A lone tyrosine lies near one end of an exposed β-strand, flanked by helices, on ribosomal RNA small subunit methyltransferase G from Actinomycetota. This strand is the docking site for a 69-residue minibinder. All structures and binding effects described here are predicted by models, and none is an experimental finding.

Target sequence: MTGSDPDPRNITEGDVSRETPPPHAAGVFASRLPMAQEYADILATDGVLKGLIGPREVPRIWDRHIMNSAVVVQRVPHGASVADIGTGAGLPGLVWAIARPDISVALVEPLLRRTTFLEDAVRDLGLDNVSIVRARAEDVHETYDVVTARAVAALDKLGRWCLPPVAPGGVLLALKGRTAQDEITTATATLHRLGATTIVVATYENGDVPTTVVEVTK

Starting binder: MKKKKWKKAGSSEFKSDNGITIIIYIYVKVDASEEEVKEKIRKVLRRYGGYEVKPEDIERFKVEVEEEE

Backbone model:
């Protein structure tokens, strides 16, 4: 789909097939699964219209985006403060906020178009545990129990951006692809200088699309 | 002279309450003492395995030193 497609409200009737949640989604979202479905619909319509999700990703919203994010939320401590740096369309941060009403999530994003989308999504979903921070990563001065990022940047660069806002005793949860273990070798000196004491590579089963997380503890 | 790395303290498998299998690998600083390594393993296992970590859970870890190439 291109940016010239019809109004998203019209698209839902004829052009967009609704992907159903995979079986293990209910285990993560429980009674909030309908809210996660609503977020999936927002991504498939407004997310595409506003250029946050490519049209080719629409059939993969559940397995590649929502469940990819969702399986990690079990590692977030009860009641934790969370920052999602470079959140974009709200991934993983909005997924976590939907699944876990007990946590507070700051969605950090510098681009006005993206923060406008996030504000509309938070309002439409009725979320009360989310704040939106229009800022560059390097300008985040608050600290959080958990900092997360789902980004294309290498681990050493993510560390420079994402470890400083980690509170003492806190953790960076970086959602990575298959290169995660190789990236540790390259990033070692930078992460150590930034206060890292332990690194964990955790692979979460998620149907055919496992989610790999680099956990960096201060 | 070879550069030091993080050493791999081992791996473990967990099943979460909602049935998701999680496989972890733990890396600690190469100059950590045996006692420091055991304590870091314990802390990680509590985070992924919950509130109960038994001594045998820690002892099944093998520590390997990896050399930088």

The binder's second strand pairs with the target backbone from Ile199 to Glu205. Each variant carries mutations in the binder and is compared with the incumbent, the best design so far.

The first variant combines p.Asn18Lys, p.Ile24Val and p.Tyr27His. Asn18 hydrogen-bonds to the backbone of target Gly27, Ile24 rests on target Val200 and Ala202, and Tyr27 covers target Ile184, Ile199 and Val201. The variant ranks worse. All three replacements merely graze the target, and the backbone pairing with Ile199 disappears, so the smaller strand residues probably leave the interface underfilled.

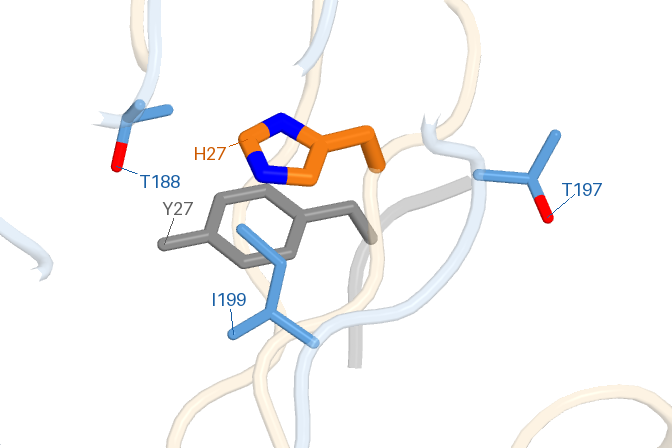
Close-up of p.Tyr27His near Thr188, Thr197 and Ile199, with the old side chain gray (overlaid on the new pose), the new one orange and target residues blue. Each close-up shows one of several predicted models, with close polar atoms joined by dashes; the discussion ignores those that don't recur across predictions.

In p.Trp6Phe with p.Thr21Lys, the tryptophan lies against target Thr188 and Ala196 through Ile199, while the threonine pairs with target Glu205. The modelled interaction gets far stronger, and this becomes the incumbent. Phe6 adds contacts with target Leu191 and His192 and a backbone hydrogen bond to Thr188; Lys21 preserves the pairing. The smaller ring may fit better between helix and strand, although neither mutation is isolated.

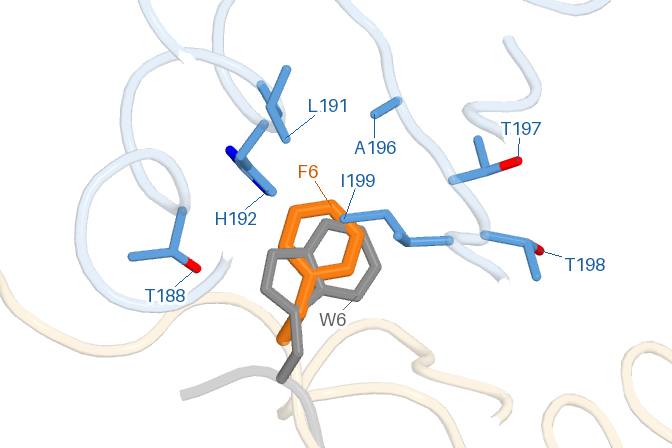
p.Trp6Phe among target Thr188, Leu191, His192 and Ile199.

Next come p.Ile20Gln and p.Arg47Ser. Ile20 touches target His24, Val71 and Tyr204, and Arg47 sits beside the like-charged target Arg75. The result is a poorer predicted binder. Gln20 hydrogen-bonds to the Glu205 backbone but leaves His24, and Ser47 hydrogen-bonds to Arg75. Placing an amide on a largely nonpolar patch may cost more than these bonds return.

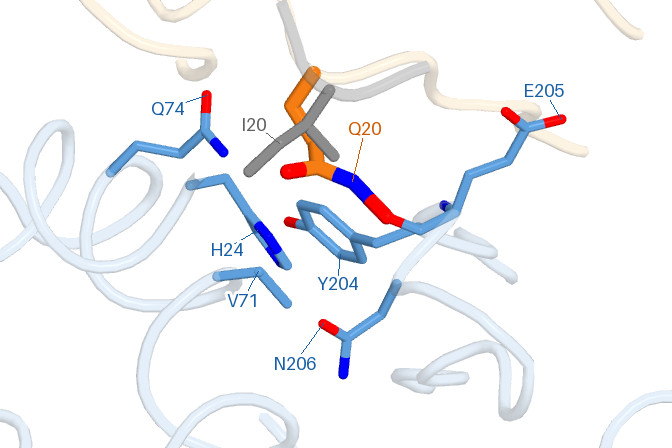
p.Ile20Gln with target His24, Val71, Tyr204 and Glu205.

Another variant joins p.Tyr25Thr, p.Lys29Leu and p.Ala32Asp. Tyr25 touches target Gln181 and pairs with Val201, Lys29 meets target His192 and Thr197, and Ala32 has no stable contact. The combination is computed to be favorable and is carried forward. Thr25 keeps the pairing, Leu29 rests on Thr197 and Asp32 skims it, while binder Lys40 gains a hydrogen bond to its backbone. Threonine's preference for β-strands may contribute.

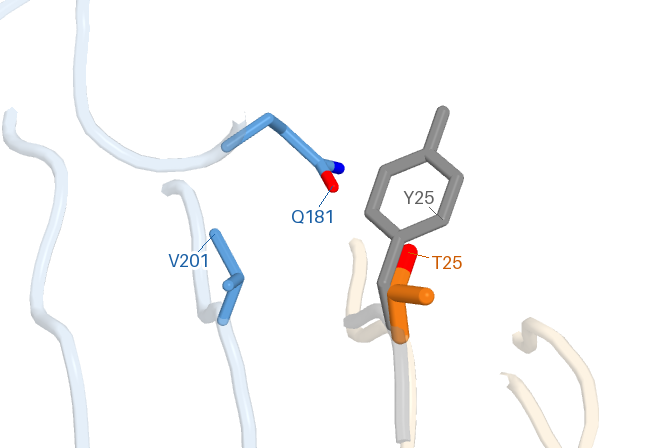
p.Tyr25Thr beside target Gln181 and Val201.

The mutations p.Ile24Arg, p.Lys40Met and p.Arg47Met alter the residues contacting target Val200 and Ala202, Thr197, and Arg75, respectively. This design is expected to be a much weaker binder. Arg24 brings a charge onto the same nonpolar pair, a likely penalty. Met40 shifts to target Thr198 without the hydrogen bond, and Met47 scarcely reaches Arg75.

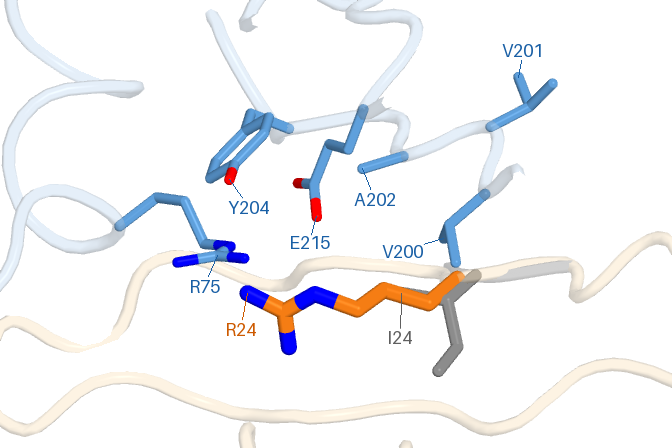
p.Ile24Arg near target Arg75, Val200 and Ala202.

With p.Lys21Asn, p.Tyr27Asp and p.Leu29Glu, the affected contacts are Lys21's pairing with target Glu205, Tyr27's hold on target Gln181 and Ile199, and Leu29's on Thr197. The variant ranks far worse. No reliable bound arrangement emerges, so any explanation is tentative, but aspartate is a poor strand former and ill suited to covering an isoleucine.

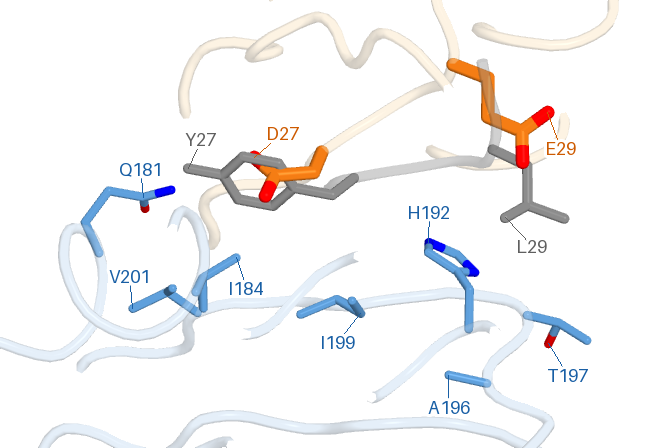
p.Tyr27Asp and p.Leu29Glu with target Gln181, Ile184, Thr197 and Ile199.

The following variant carries p.Phe6Arg, p.Thr25Val and p.Val28Ile. Phe6 spans target Thr188, His192 and Ala196 through Ile199, Thr25 pairs with Val201, and binder Val28 brushes Thr197. The modelled interaction gets much weaker. Arg6 retains only Thr188, and binder Lys40 loses Thr197, while Val25 and Ile28 behave much like their predecessors. A charged side chain seems a poor match for the phenylalanine's niche.

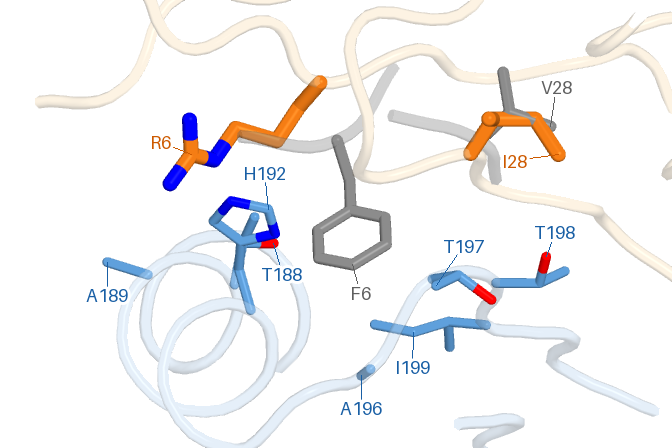
p.Phe6Arg and p.Val28Ile near target Thr188, His192, Thr197 and Ile199.

In p.Ile22Gln with p.Asp32Thr, the isoleucine leans on target Tyr204 and the aspartate just reaches Thr197. The pair is computed to be unfavorable. Gln22 still meets Tyr204, Thr32 has no lasting contact, and binder Lys40 loses its hydrogen bond. The tyrosine ring may prefer a hydrocarbon neighbor.

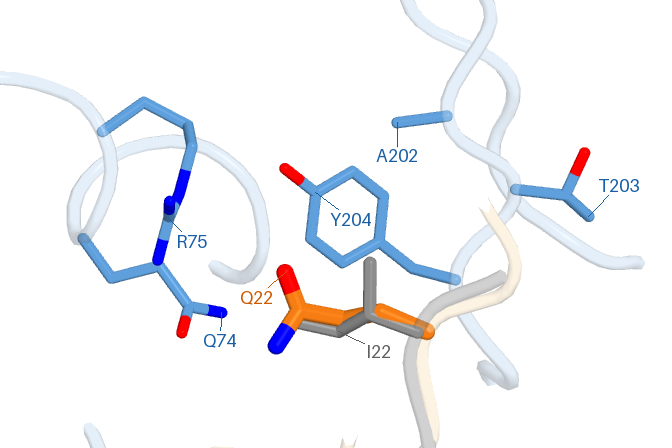
p.Ile22Gln near target Arg75, Ala202 and Tyr204.

One variant groups p.Phe6Tyr, p.Ile23Val, p.Lys40Arg and p.Tyr48His. Phe6 occupies its niche by target His192, Ile23 pairs with target Thr203, and Lys40 bonds to Thr197. Tyr48 lies on target Arg75 and Ala202 and hydrogen-bonds to Glu215. Predicted binding is about unchanged. Val23 keeps the pairing, Arg40 bonds to Thr197, and His48 bonds to both Tyr204 and Glu215. Tyr6 makes no persistent contact; compensation elsewhere is possible, but the contacts do not explain why this costs so little.

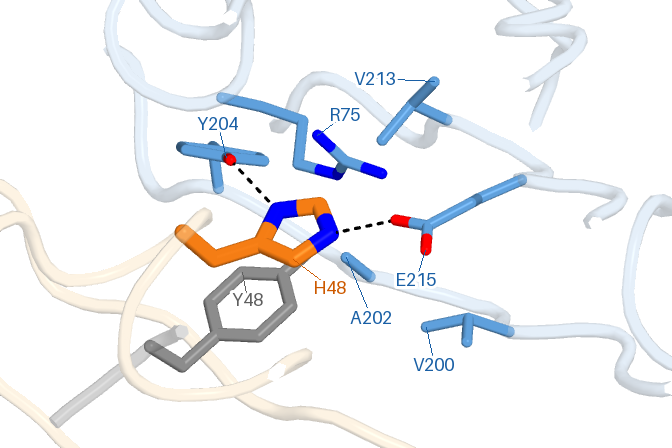
p.Tyr48His with target Arg75, Tyr204 and Glu215.

Both p.Arg47Ala and p.Tyr48Phe change residues touching target Arg75, and the latter removes the hydroxyl bonded to Glu215. The design ranks about level with the incumbent. Ala47 still touches Arg75, and Phe48 covers target Arg75, Val200, Ala202 and Glu215. The hydrogen bond appears dispensable here, though relief of charge repulsion could mask its loss.

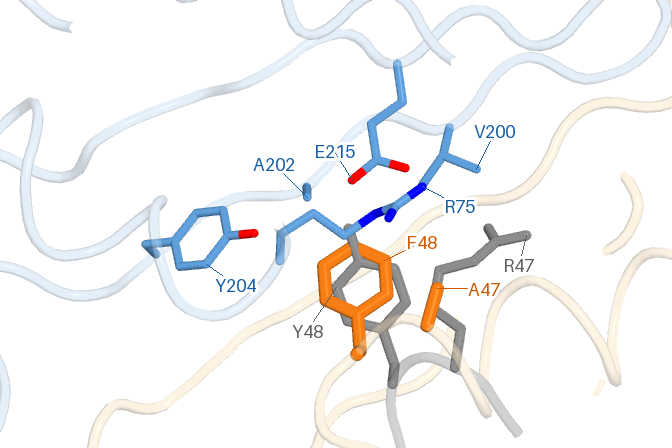
p.Tyr48Phe and p.Arg47Ala against target Arg75, Val200, Ala202 and Glu215.

For p.Lys5Phe with p.Lys21Met, the first lysine rests on target Thr188 and His192 and the second pairs with Glu205. The modelled interaction holds roughly steady. Phe5 settles on target Ala189 and His192, and Met21 maintains the pairing, suggesting that neither positive charge is essential.

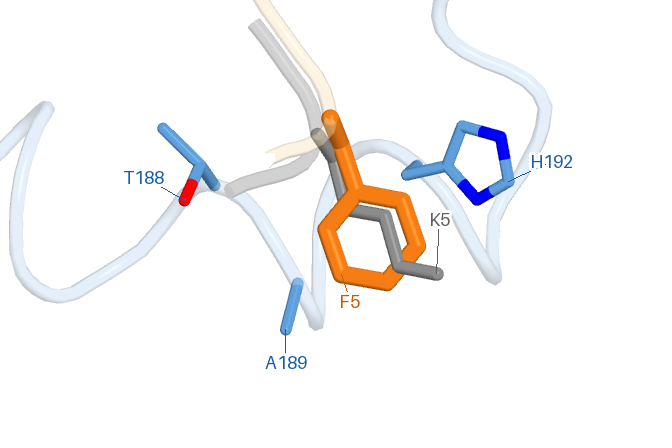
p.Lys5Phe beside target Thr188, Ala189 and His192.

A further variant combines p.Tyr27His, p.Leu29Met, p.Asp32Glu and p.Lys40Gly. Tyr27 engages target Gln181 and Ile199, and the other three all touch Thr197, Asp32 only faintly. It is a poorer predicted binder. His27 keeps the tyrosine's contacts and adds Ile184, but Met29 moves to His192, Glu32 makes no consistent contact and Gly40 barely reaches Thr198. Releasing Thr197 is a plausible cause, although histidine at 27 has now twice accompanied a decline.

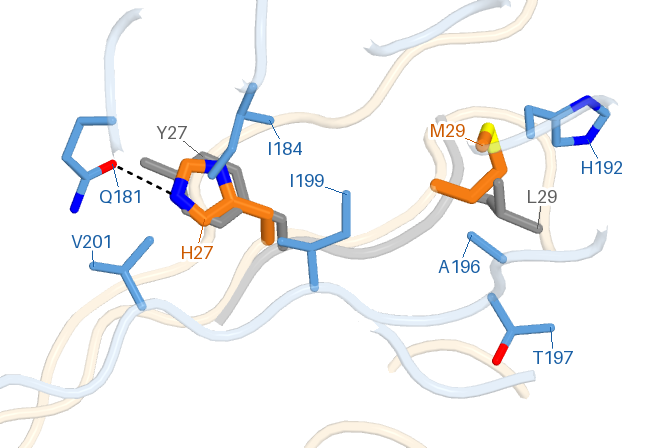
p.Tyr27His and p.Leu29Met with target Gln181, His192, Thr197 and Ile199.

The set p.Phe6Ala, p.Ile20Met, p.Ile24Val and p.Asp32Gln changes the ring beside target His192, the isoleucines on target Val71/Tyr204 and Val200/Ala202, and the light contact with Thr197. The outcome is an expected weaker binder. Ala6 reaches only Thr188 and Val24 again makes glancing contacts, whereas Met20 and Gln32 keep their partners. Lost nonpolar bulk is the likely reason.

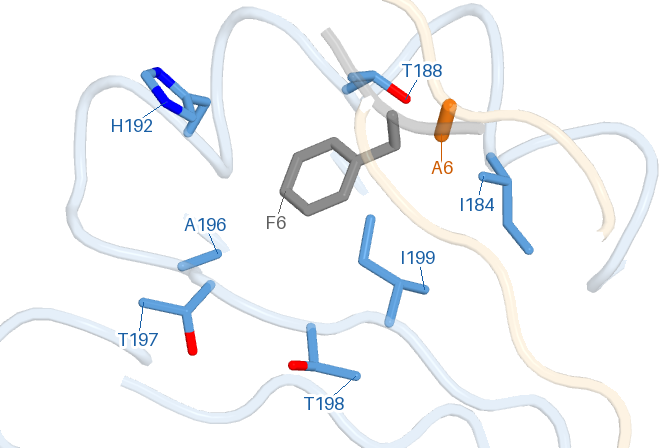
p.Phe6Ala near target Thr188, His192, Ala196 and Ile199.

Then p.Lys5Pro, p.Ser11Ile, p.Asp17Lys and p.Arg47Ser are made together. Lys5 touches target Thr188 and His192, Ser11 and Asp17 have no regular partners, and Arg47 adjoins target Arg75. This variant is a better predicted binder and replaces the incumbent. Pro5 keeps the lysine's contacts, while Ile11 and Lys17 remain unengaged. Ser47 hydrogen-bonds to Arg75, and binder Gly49 gains a backbone bond with target Gln74. Loop stiffening and reduced repulsion may both help, but Ser47 also appeared in a lower-ranked variant and cannot take sole credit.

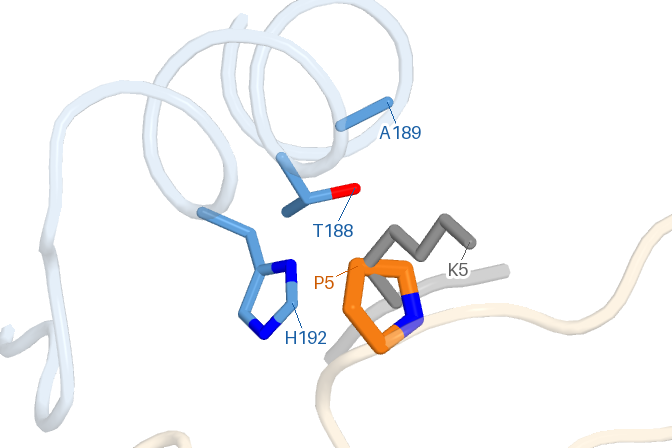
p.Lys5Pro against target Thr188, Ala189 and His192.

In p.Asn18Leu with p.Ser47Trp, the asparagine grazes target Gln74 and the serine bonds to Arg75. The variant ranks worse. Leu18 reaches target Gly27 and Val28, and Trp47 lies on target Arg75 and Pro77, but the hydrogen bonds from binder Ser47 and Gly49 vanish. The added bulk may displace the adjoining loop.

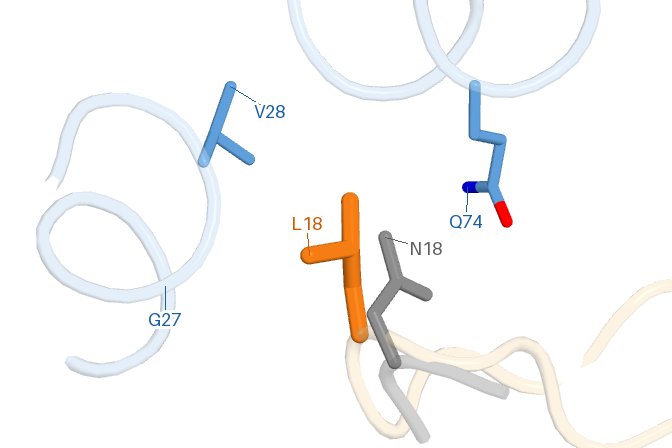
p.Asn18Leu near target Gly27, Val28 and Gln74.

The best design overall therefore carries p.Lys5Pro, p.Trp6Phe, p.Ser11Ile, p.Asp17Lys, p.Thr21Lys, p.Tyr25Thr, p.Lys29Leu, p.Ala32Asp and p.Arg47Ser. It ranks far better than the start, with a confidently modelled interface.

Final binder: MKKKPFKKAGISEFKSKNGIKIIITIYVLVDDSEEEVKEKIRKVLRSYGGYEVKPEDIERFKVEVEEEE

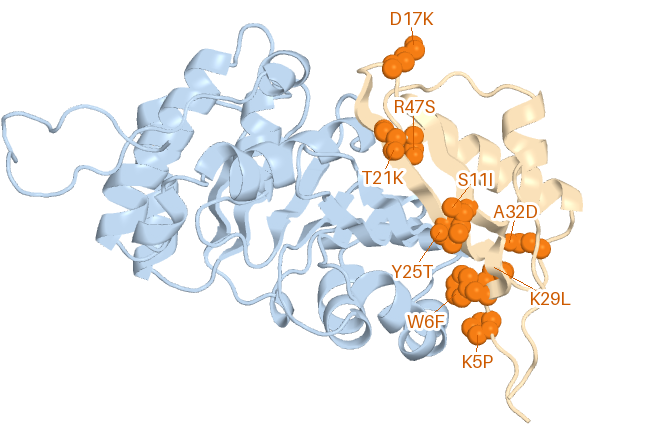
The final complex, with target pale blue, binder pale orange and side chains differing from the start as orange spheres.

The predictions favor a binder strand whose positions 21, 23, 25 and 27 pair with target Glu205, Thr203, Val201 and Ile199. Around this backbone register, they favor isoleucines at binder positions 20, 22 and 24 over target Val71, Tyr204 and Val200/Ala202, and tyrosine at 27 over Ile184 and Ile199. Phenylalanine at 6 suits the niche by target Thr188 and His192, although one variant loses that contact without penalty. A hydrogen-bond donor at 40 suits target Thr197, and a small neutral residue at 47 with an aromatic ring at 48 suits Arg75 and Glu215. Since mutations always come in groups, these preferences remain inferences. The predictions argue against charges at 6, 24 or 27, smaller side chains at those positions, glutamine at 20 or 22, and tryptophan at 47.